# Substitutions in a nanobody against the cyanophage Pam3 plug protein gp18

The target sequence comes from a cyanophage baseplate Pam3 plug gp18 domain-containing protein: MTIEEIPLTADNQQFSITLAGTTWQVRILWRGSCWVMDLQDERGEALVSGLPLVTGVDLLAQYAWLQPGIKLIVVCDANGQDYPTQTDLGSSSHLVVITE

The starting binder is a nanobody (VHH) of 119 residues: QLQLQESGPGLVKPSETLSLTCTVSGGSVSSGGTFWGWIRQPPGKGLEWIGHIYNKGQTFYEPSLENRVTISVDTSKNQFSLKLSSVTAADTAVYYCARYGIGEKSQHRGQGTLVTVSS

Predicted starting complex, target first:
């Protein structure tokens, strides 16, 4: 088991990433009260839209059909914080990949 | 050198709570960017992940166990712990504590402790 961080900033952003041999287009957007993630395939076809960044769950748990081979987890450094704030994404809140 | 050592009762009665402690030496349980976790190996089976705690705050548990598991940190003793409630014979295993650093190639794991669930 290994744990790697996907480096983010507290900005709307889009990037490509390869996770367990599969390449995704990832978009991270602030929606006024939380950060959300959209996932697309290499061709830009939407796979998952509006997935909120929250702690305590594997974000991909309901999408087993994607066969991601990973867990995608949000953690926050502050005690009791359940989701990243508008300003702490990538600094004191982190998106991490757990590979088994 | 960072070292992890499990401690706790080797025998637990069915329906009771399994309680283990991992003592960290050569490092701090308060280190940033660190997951502190528990895994187990039932007799004749592979390793099973139980859960992690990030720093001392956010927990993430195996979904099938999440209603019975608590992982916590005691910074004053440089320890973290596992509580697994309502145990059955299926919870008999060697239990290991582990440290996972973000971006680290090596993992630190304790020597393991056998816990038997038996009347």
């Amino acid at each position: 088991m290994t744990i790697e961080e996907i480096p983010l900033t507290a900005d709307n952003q889009q990037f490509s990433i390869t996770l367990a041999g599969t390449t995704w287009q990832v978009r991270i957007l602030w929606r006024g009260s939380c950060w959300v993630m959209d996932l697309q395939d290499e061709r830009g076809e939407a796979l998952v839209s509006g997935l909120p960044l929250v702690t305590g769950v594997d974000l991909l748990a309901q999408y087993a059909w994607l066969q991601p081979g990973i867990k995608l987890i949000v953690v926050c450094d502050a005690n009791g914080q359940d989701y990243p704030t508008q300003t702490d994404l990538g600094s004191s809140s982190h998106l991490v990949v757990i590979t088994e | 050198q960072l070292q992890l050592q499990e401690s706790g009762p080797g025998l637990v009665k069915p329906s009771e709570t399994l309680s283990l402690t991992c003592t960290v030496s050569g490092g701090s349980v308060s280190s940033g960017g660190t997951f502190w976790g528990w895994i187990r190996q039932p007799p004749g089976k592979g390793l099973e992940w139980i859960g992690h705690i990030y720093n001392k705050g956010q927990t993430f548990y195996e979904p099938s166990l999440e209603n019975r598991v608590t992982i916590s940190v005691d910074t004053s003793k440089n320890q973290f712990s596992l509580k697994l409630s309502s145990v059955t014979a299926a919870d008999t295993a060697v239990y290991y504590c582990a440290r996972y650093g973000i971006g680290e190639k090596s993992q630190h794991r304790g020597q393991g402790t056998l816990v038997t669930v038996s009347s």

Numbering runs sequentially along each chain, without an antibody scheme. Every structure and binding outcome here comes from computation, not measurement.

The site combines nonpolar strand residues of the target (I3, I73, V75) with its N-terminal M1 and loops around T55 to D58 and D77 to Q81. The binder's CDR2 meets both loops and the adjoining strand, CDR1 rests on the nonpolar patch, and CDR3 follows the target's first residues. Each mutant is made from the parent, meaning the best design so far.

## G57F

Binder G57, in CDR2, only grazes target N79. With G57F, the modelled complex seems more tightly bound, and this mutant becomes the parent.

The new ring packs against N79. The gain may come from having a side chain that reaches this target loop, or from stiffening CDR2 by removing a glycine.

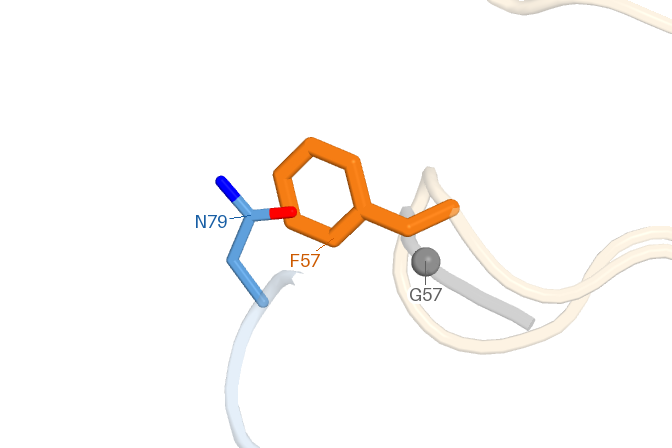
G57F beside target N79, with the old residue in gray, the new one in orange and the target in blue. Here and below, any dashes link polar atoms that lie close in one sampled model; the text follows the consensus of the predictions, so the two can differ.

## F35V

Binder F35, in CDR1, lies against target I3 and V75. On changing it to valine, predicted binding goes down sharply, so the parent is kept.

V35 still reaches I3 but loses V75. Valine is nonpolar like the patch, so its short, β-branched shape is the likelier problem.

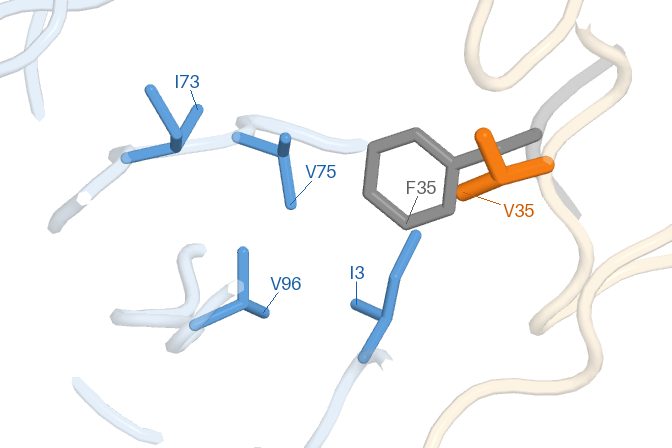
F35V with target I3, I73, V75 and V96.

## Q58Y

In the parent, Q58 of CDR2 touches target T55 and hydrogen-bonds to the backbone of target C76 and Q81. Relative to the parent, Q58Y is predicted to bind far worse and is dropped.

The mutant cannot be placed reliably on the target, so its contacts are unknown. A large, rigid ring may not fit where the slender glutamine meets the backbone.

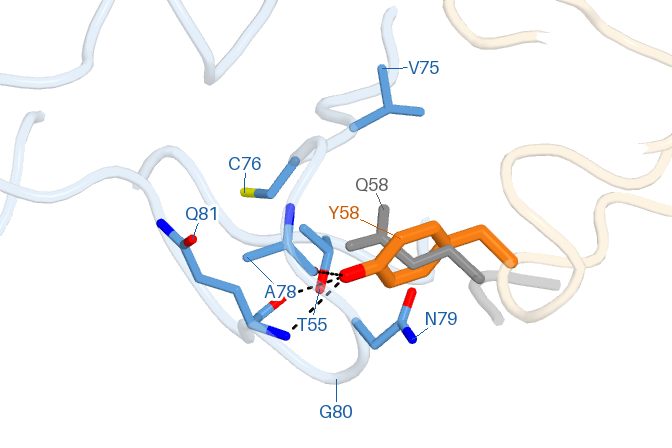
Q58Y amid target residues including T55, C76 and Q81.

## F60Q

Binder F60, in CDR2, spreads across target G56, V57, D58, K71 and I73. With F60Q, the computed complex seems more loosely bound, and phenylalanine stays.

Glutamine retains only G56 and I73. A flexible, polar side chain probably covers this junction of loop and strand less well than a flat ring.

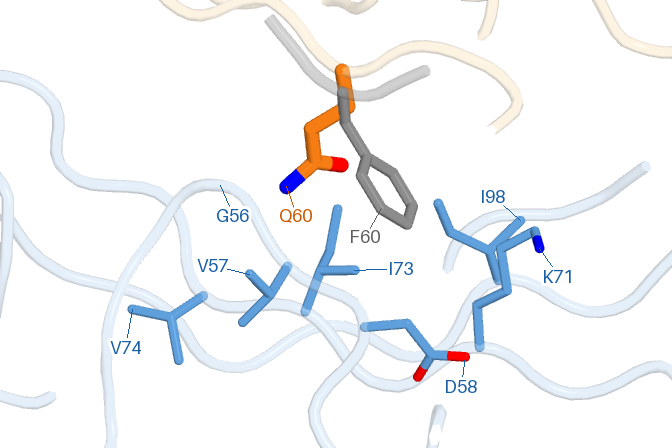
F60Q with target residues including G56, V57, D58, K71 and I73.

## H52D

Binder H52, in CDR2, makes glancing contact with target I98. With aspartate here, predicted binding goes down, and the parent stands.

D52 has no lasting contact with the target. Meanwhile binder F60 gains target V75 but loses V57, D58 and K71. The cost may therefore be indirect, through shifted packing, or may reflect placing a charge beside nonpolar strands.

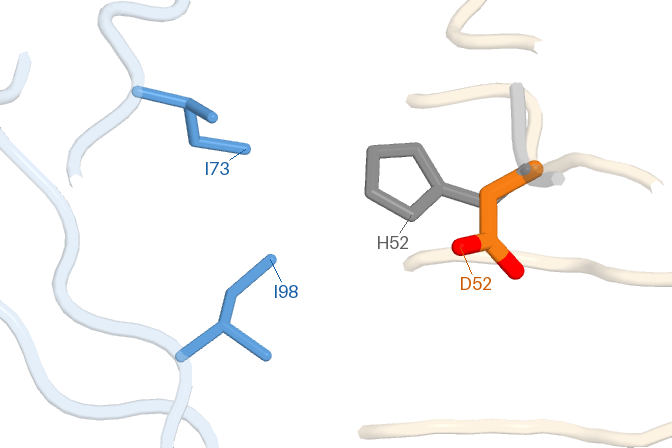
H52D near target I73 and I98.

## Y54F

Binder Y54, in CDR2, rests on target V75 and hydrogen-bonds to target D77. Compared with the parent, Y54F is expected to bind far worse and is discarded.

The ring still meets V75, but the hydrogen bond is gone. Because the two side chains differ only by a hydroxyl, this is good evidence that the bond to D77 matters in the model.

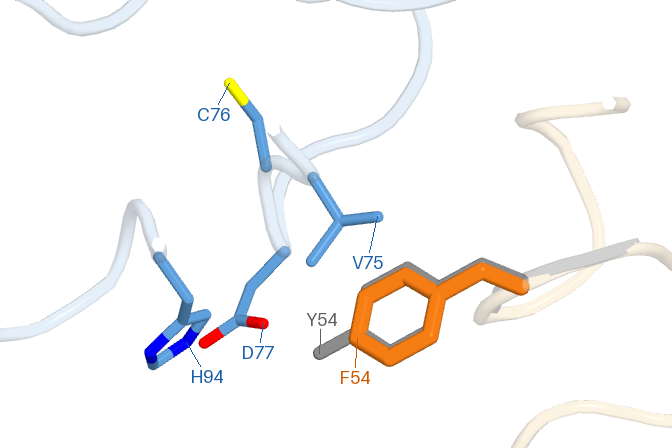
Y54F with target V75, C76, D77 and H94.

## Q107M

Binder Q107, in CDR3, hydrogen-bonds to the backbone of target M1. With Q107M, the predicted complex seems more loosely held, so glutamine remains.

Methionine finds no stable contact. It is similar in size but lacks the amide, which suggests that polar bonding is what this position contributes.

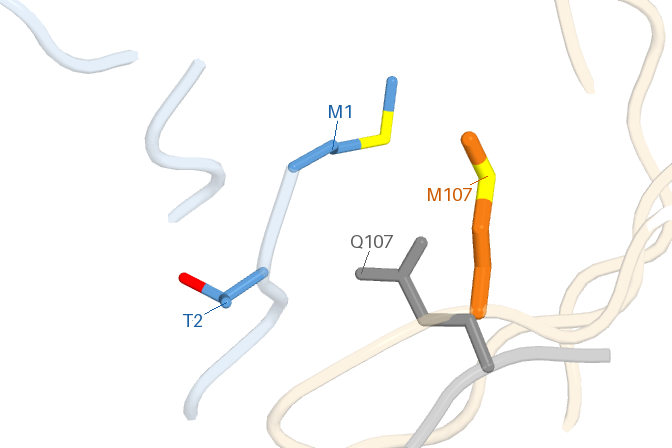
Q107M near target M1 and T2.

## G101R

Binder G101, in CDR3, lies just within reach of target I3. When it becomes arginine, predicted binding stays about level, and the parent is unchanged.

R101 likewise only brushes I3. The long, charged side chain appears to be accommodated without finding a partner.

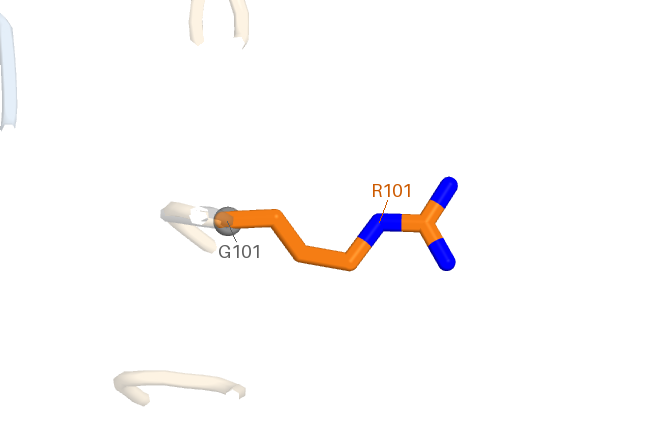
G101R, with no target residue close enough to draw.

## Y54L

Leucine replaces binder Y54, whose ring meets target V75 and whose hydroxyl bonds to target D77. Relative to the parent, Y54L is predicted to bind far worse and is set aside.

No dependable binding geometry emerges. Leucine offers nonpolar surface but no side-chain hydrogen bond, so the result is consistent with Y54F.

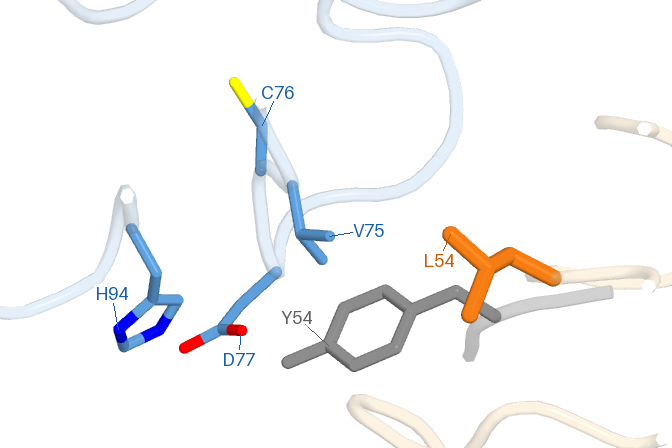
Y54L with target V75, C76, D77 and H94.

## F57D

Binder F57, introduced earlier in CDR2, packs against target N79. With F57D, the modelled complex seems about as tightly bound, and the parent keeps F57.

D57 hydrogen-bonds to the backbone of target G80, while binder Q58 loses its contact with target T55. Polar bonding apparently serves about as well as ring packing here, so the benefit over glycine probably does not require an aromatic residue.

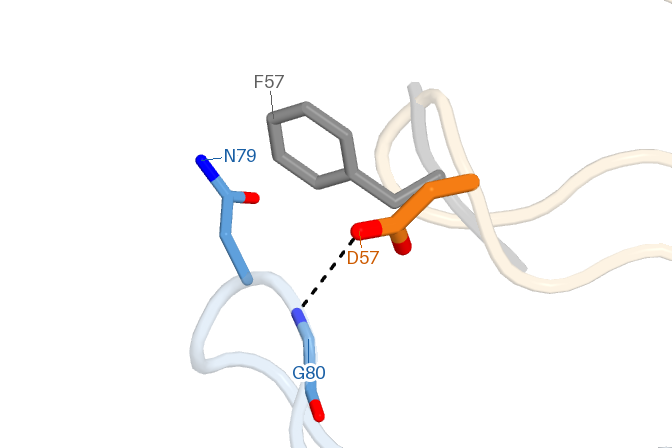
F57D beside target N79 and G80.

## G103A

Binder G103, in CDR3, shares a backbone-to-backbone hydrogen bond with target I3. After substitution with alanine, computed binding stays roughly put, and glycine is retained.

A103 makes no persistent target contact, while binder F35 gains target V96. That gain may offset the lost bond, or the bond may contribute little.

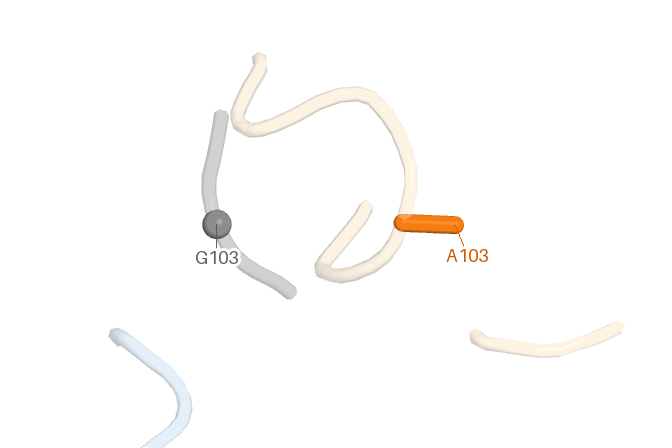
G103A, with the old binder laid onto the new pose and no target residue close enough to draw.

## Y54H

Histidine takes the place of binder Y54, the partner of target V75 and D77. Against the parent, Y54H is expected to bind far worse, and it is not carried forward.

The mutant's placement is uncertain. Histidine is aromatic and can donate a hydrogen bond, but its shorter reach may leave D77 out of range.

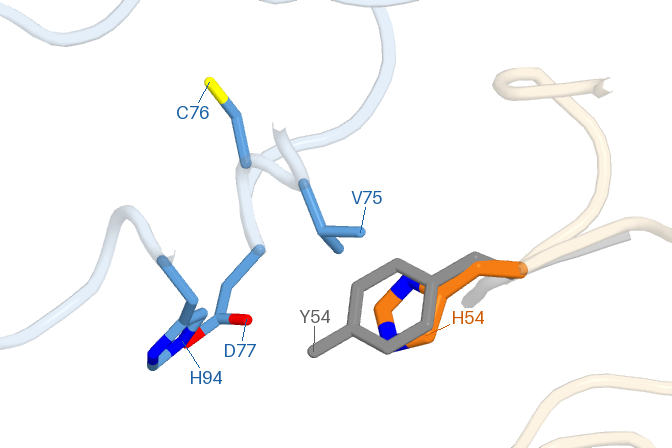
Y54H with target V75, C76, D77 and H94.

## Y54N

Here a small amide replaces the binder's Y54 side chain, which spans target V75 and D77. With Y54N, the predicted complex seems far more loosely bound, so tyrosine stays.

There is no trustworthy pose to inspect. Asparagine can form hydrogen bonds, but it probably lacks both the length and the packing surface of tyrosine.

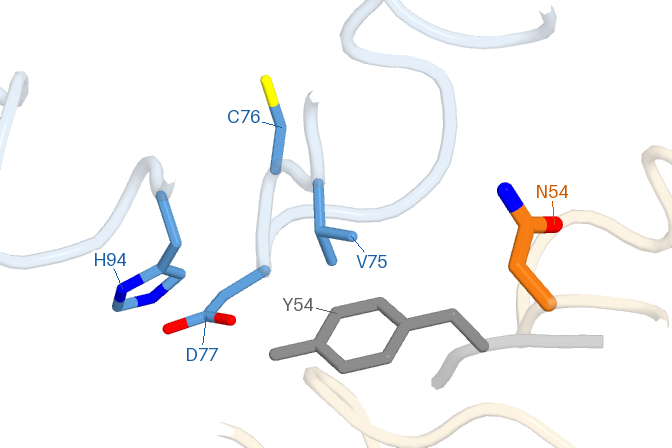
Y54N with target V75, C76, D77 and H94.

## N55P

Binder N55, in CDR2, hydrogen-bonds to the backbone of target D77. With proline in its place, predicted binding falls, and the parent is kept.

P55 holds no steady contact with the target. Proline cannot donate a hydrogen bond and also restricts the loop's shape, and either effect could explain the loss.

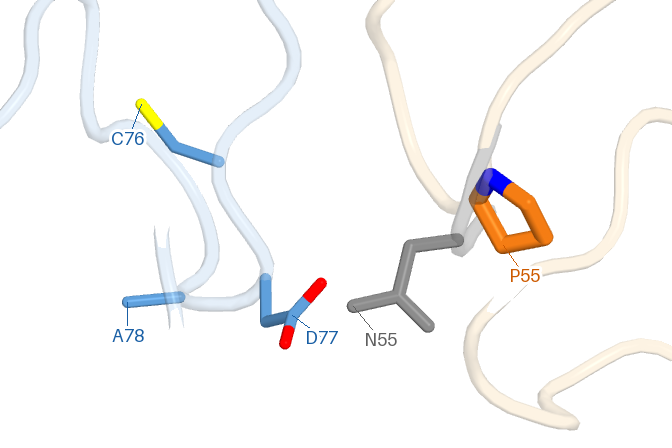
N55P near target C76, D77 and A78.

## Q58H

Histidine replaces binder Q58, which touches target T55 and bonds to the backbone of target C76 and Q81. Relative to the parent, Q58H is predicted to bind worse and is dropped.

H58 preserves those interactions and adds packing against target V75 and C76, although binder F60 loses target G56. These contacts do not readily explain the decline.

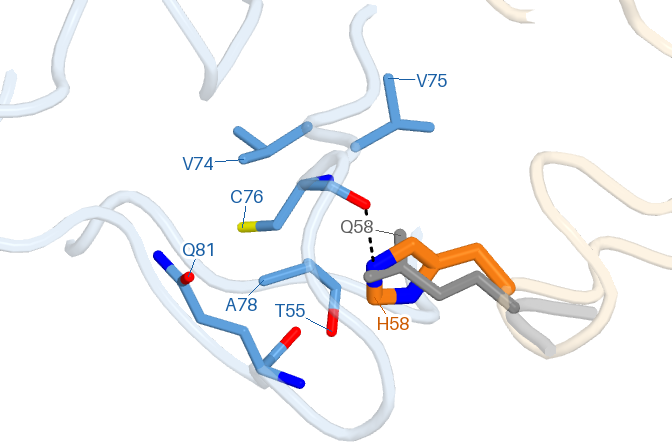
Q58H among target residues including T55, V75, C76 and Q81.

## Y54R

Arginine replaces binder Y54, which lies on target V75 and bonds to the acidic target D77. With Y54R, the computed complex seems far more loosely bound, and the parent stands.

The prediction settles on no reliable arrangement. Arginine could in principle pair with D77, but opposite charge apparently cannot make up for tyrosine's shape and hydroxyl position.

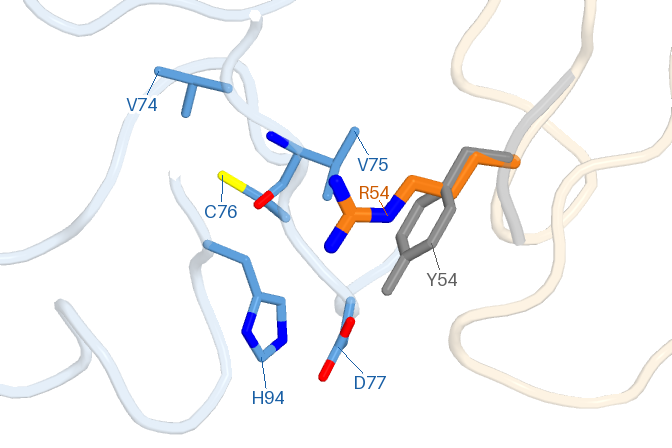
Y54R laid onto the earlier design's pose, with target V74, V75, C76, D77 and H94.

## F35L

Leucine replaces binder F35, the CDR1 residue lying against target I3 and V75. Predicted binding goes up markedly, and this mutant becomes the parent.

L35 itself only skims target V96, and the gains appear in the framework. Binder I39 and L47 now pack against target M1, and binder W49 against target I3. In exchange, binder F60, Y100 and I102 lose target G56, M1 and E5, respectively.

Removing the ring may let the target's N-terminal segment settle against the framework. Valine also removes the ring yet fares far worse, so leucine's extra length or different branching probably matters too.

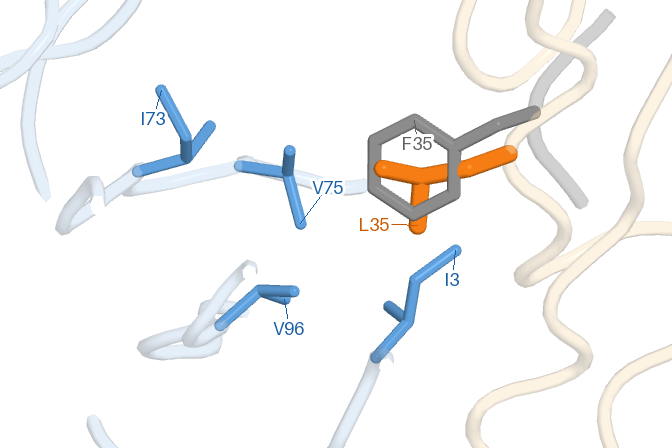
F35L with target I3, I73, V75 and V96.

## The resulting design

The best design overall carries G57F and F35L: QLQLQESGPGLVKPSETLSLTCTVSGGSVSSGGTLWGWIRQPPGKGLEWIGHIYNKFQTFYEPSLENRVTISVDTSKNQFSLKLSSVTAADTAVYYCARYGIGEKSQHRGQGTLVTVSS

It is predicted to bind far better than the starting nanobody, and its interface is modelled with confidence.

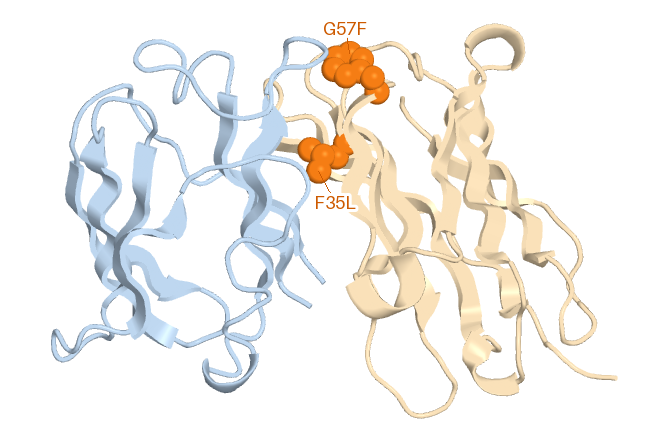
The whole final complex, with the target in pale blue, the binder in pale orange and the substituted side chains L35 and F57 as orange spheres.

## What this target wants from a binder

The predictions favor a CDR2 that hydrogen-bonds to target C76 and D77 while covering the nonpolar surface beside them. Binder position 54 calls for tyrosine, since every replacement tried, even phenylalanine, is predicted to bind far worse. The amides of binder N55 and Q58 suit the target backbone there, and the ring of binder F60 spans target V57, D58, K71 and I73.

Toward the target's N-terminus, the predictions favor leucine at binder position 35, with framework I39, L47 and W49 gathered around target M1. They also favor the amide of binder Q107, which in the final model bonds to the backbone of target I3.

Other binder positions look more forgiving: 57 accepts phenylalanine or aspartate, and in the F35 background 101 tolerates arginine and 103 alanine. The choices the predictions disfavor are losing Y54, glycine at 57, valine at 35, aspartate at 52, proline at 55, tyrosine or histidine at 58, glutamine at 60 and methionine at 107.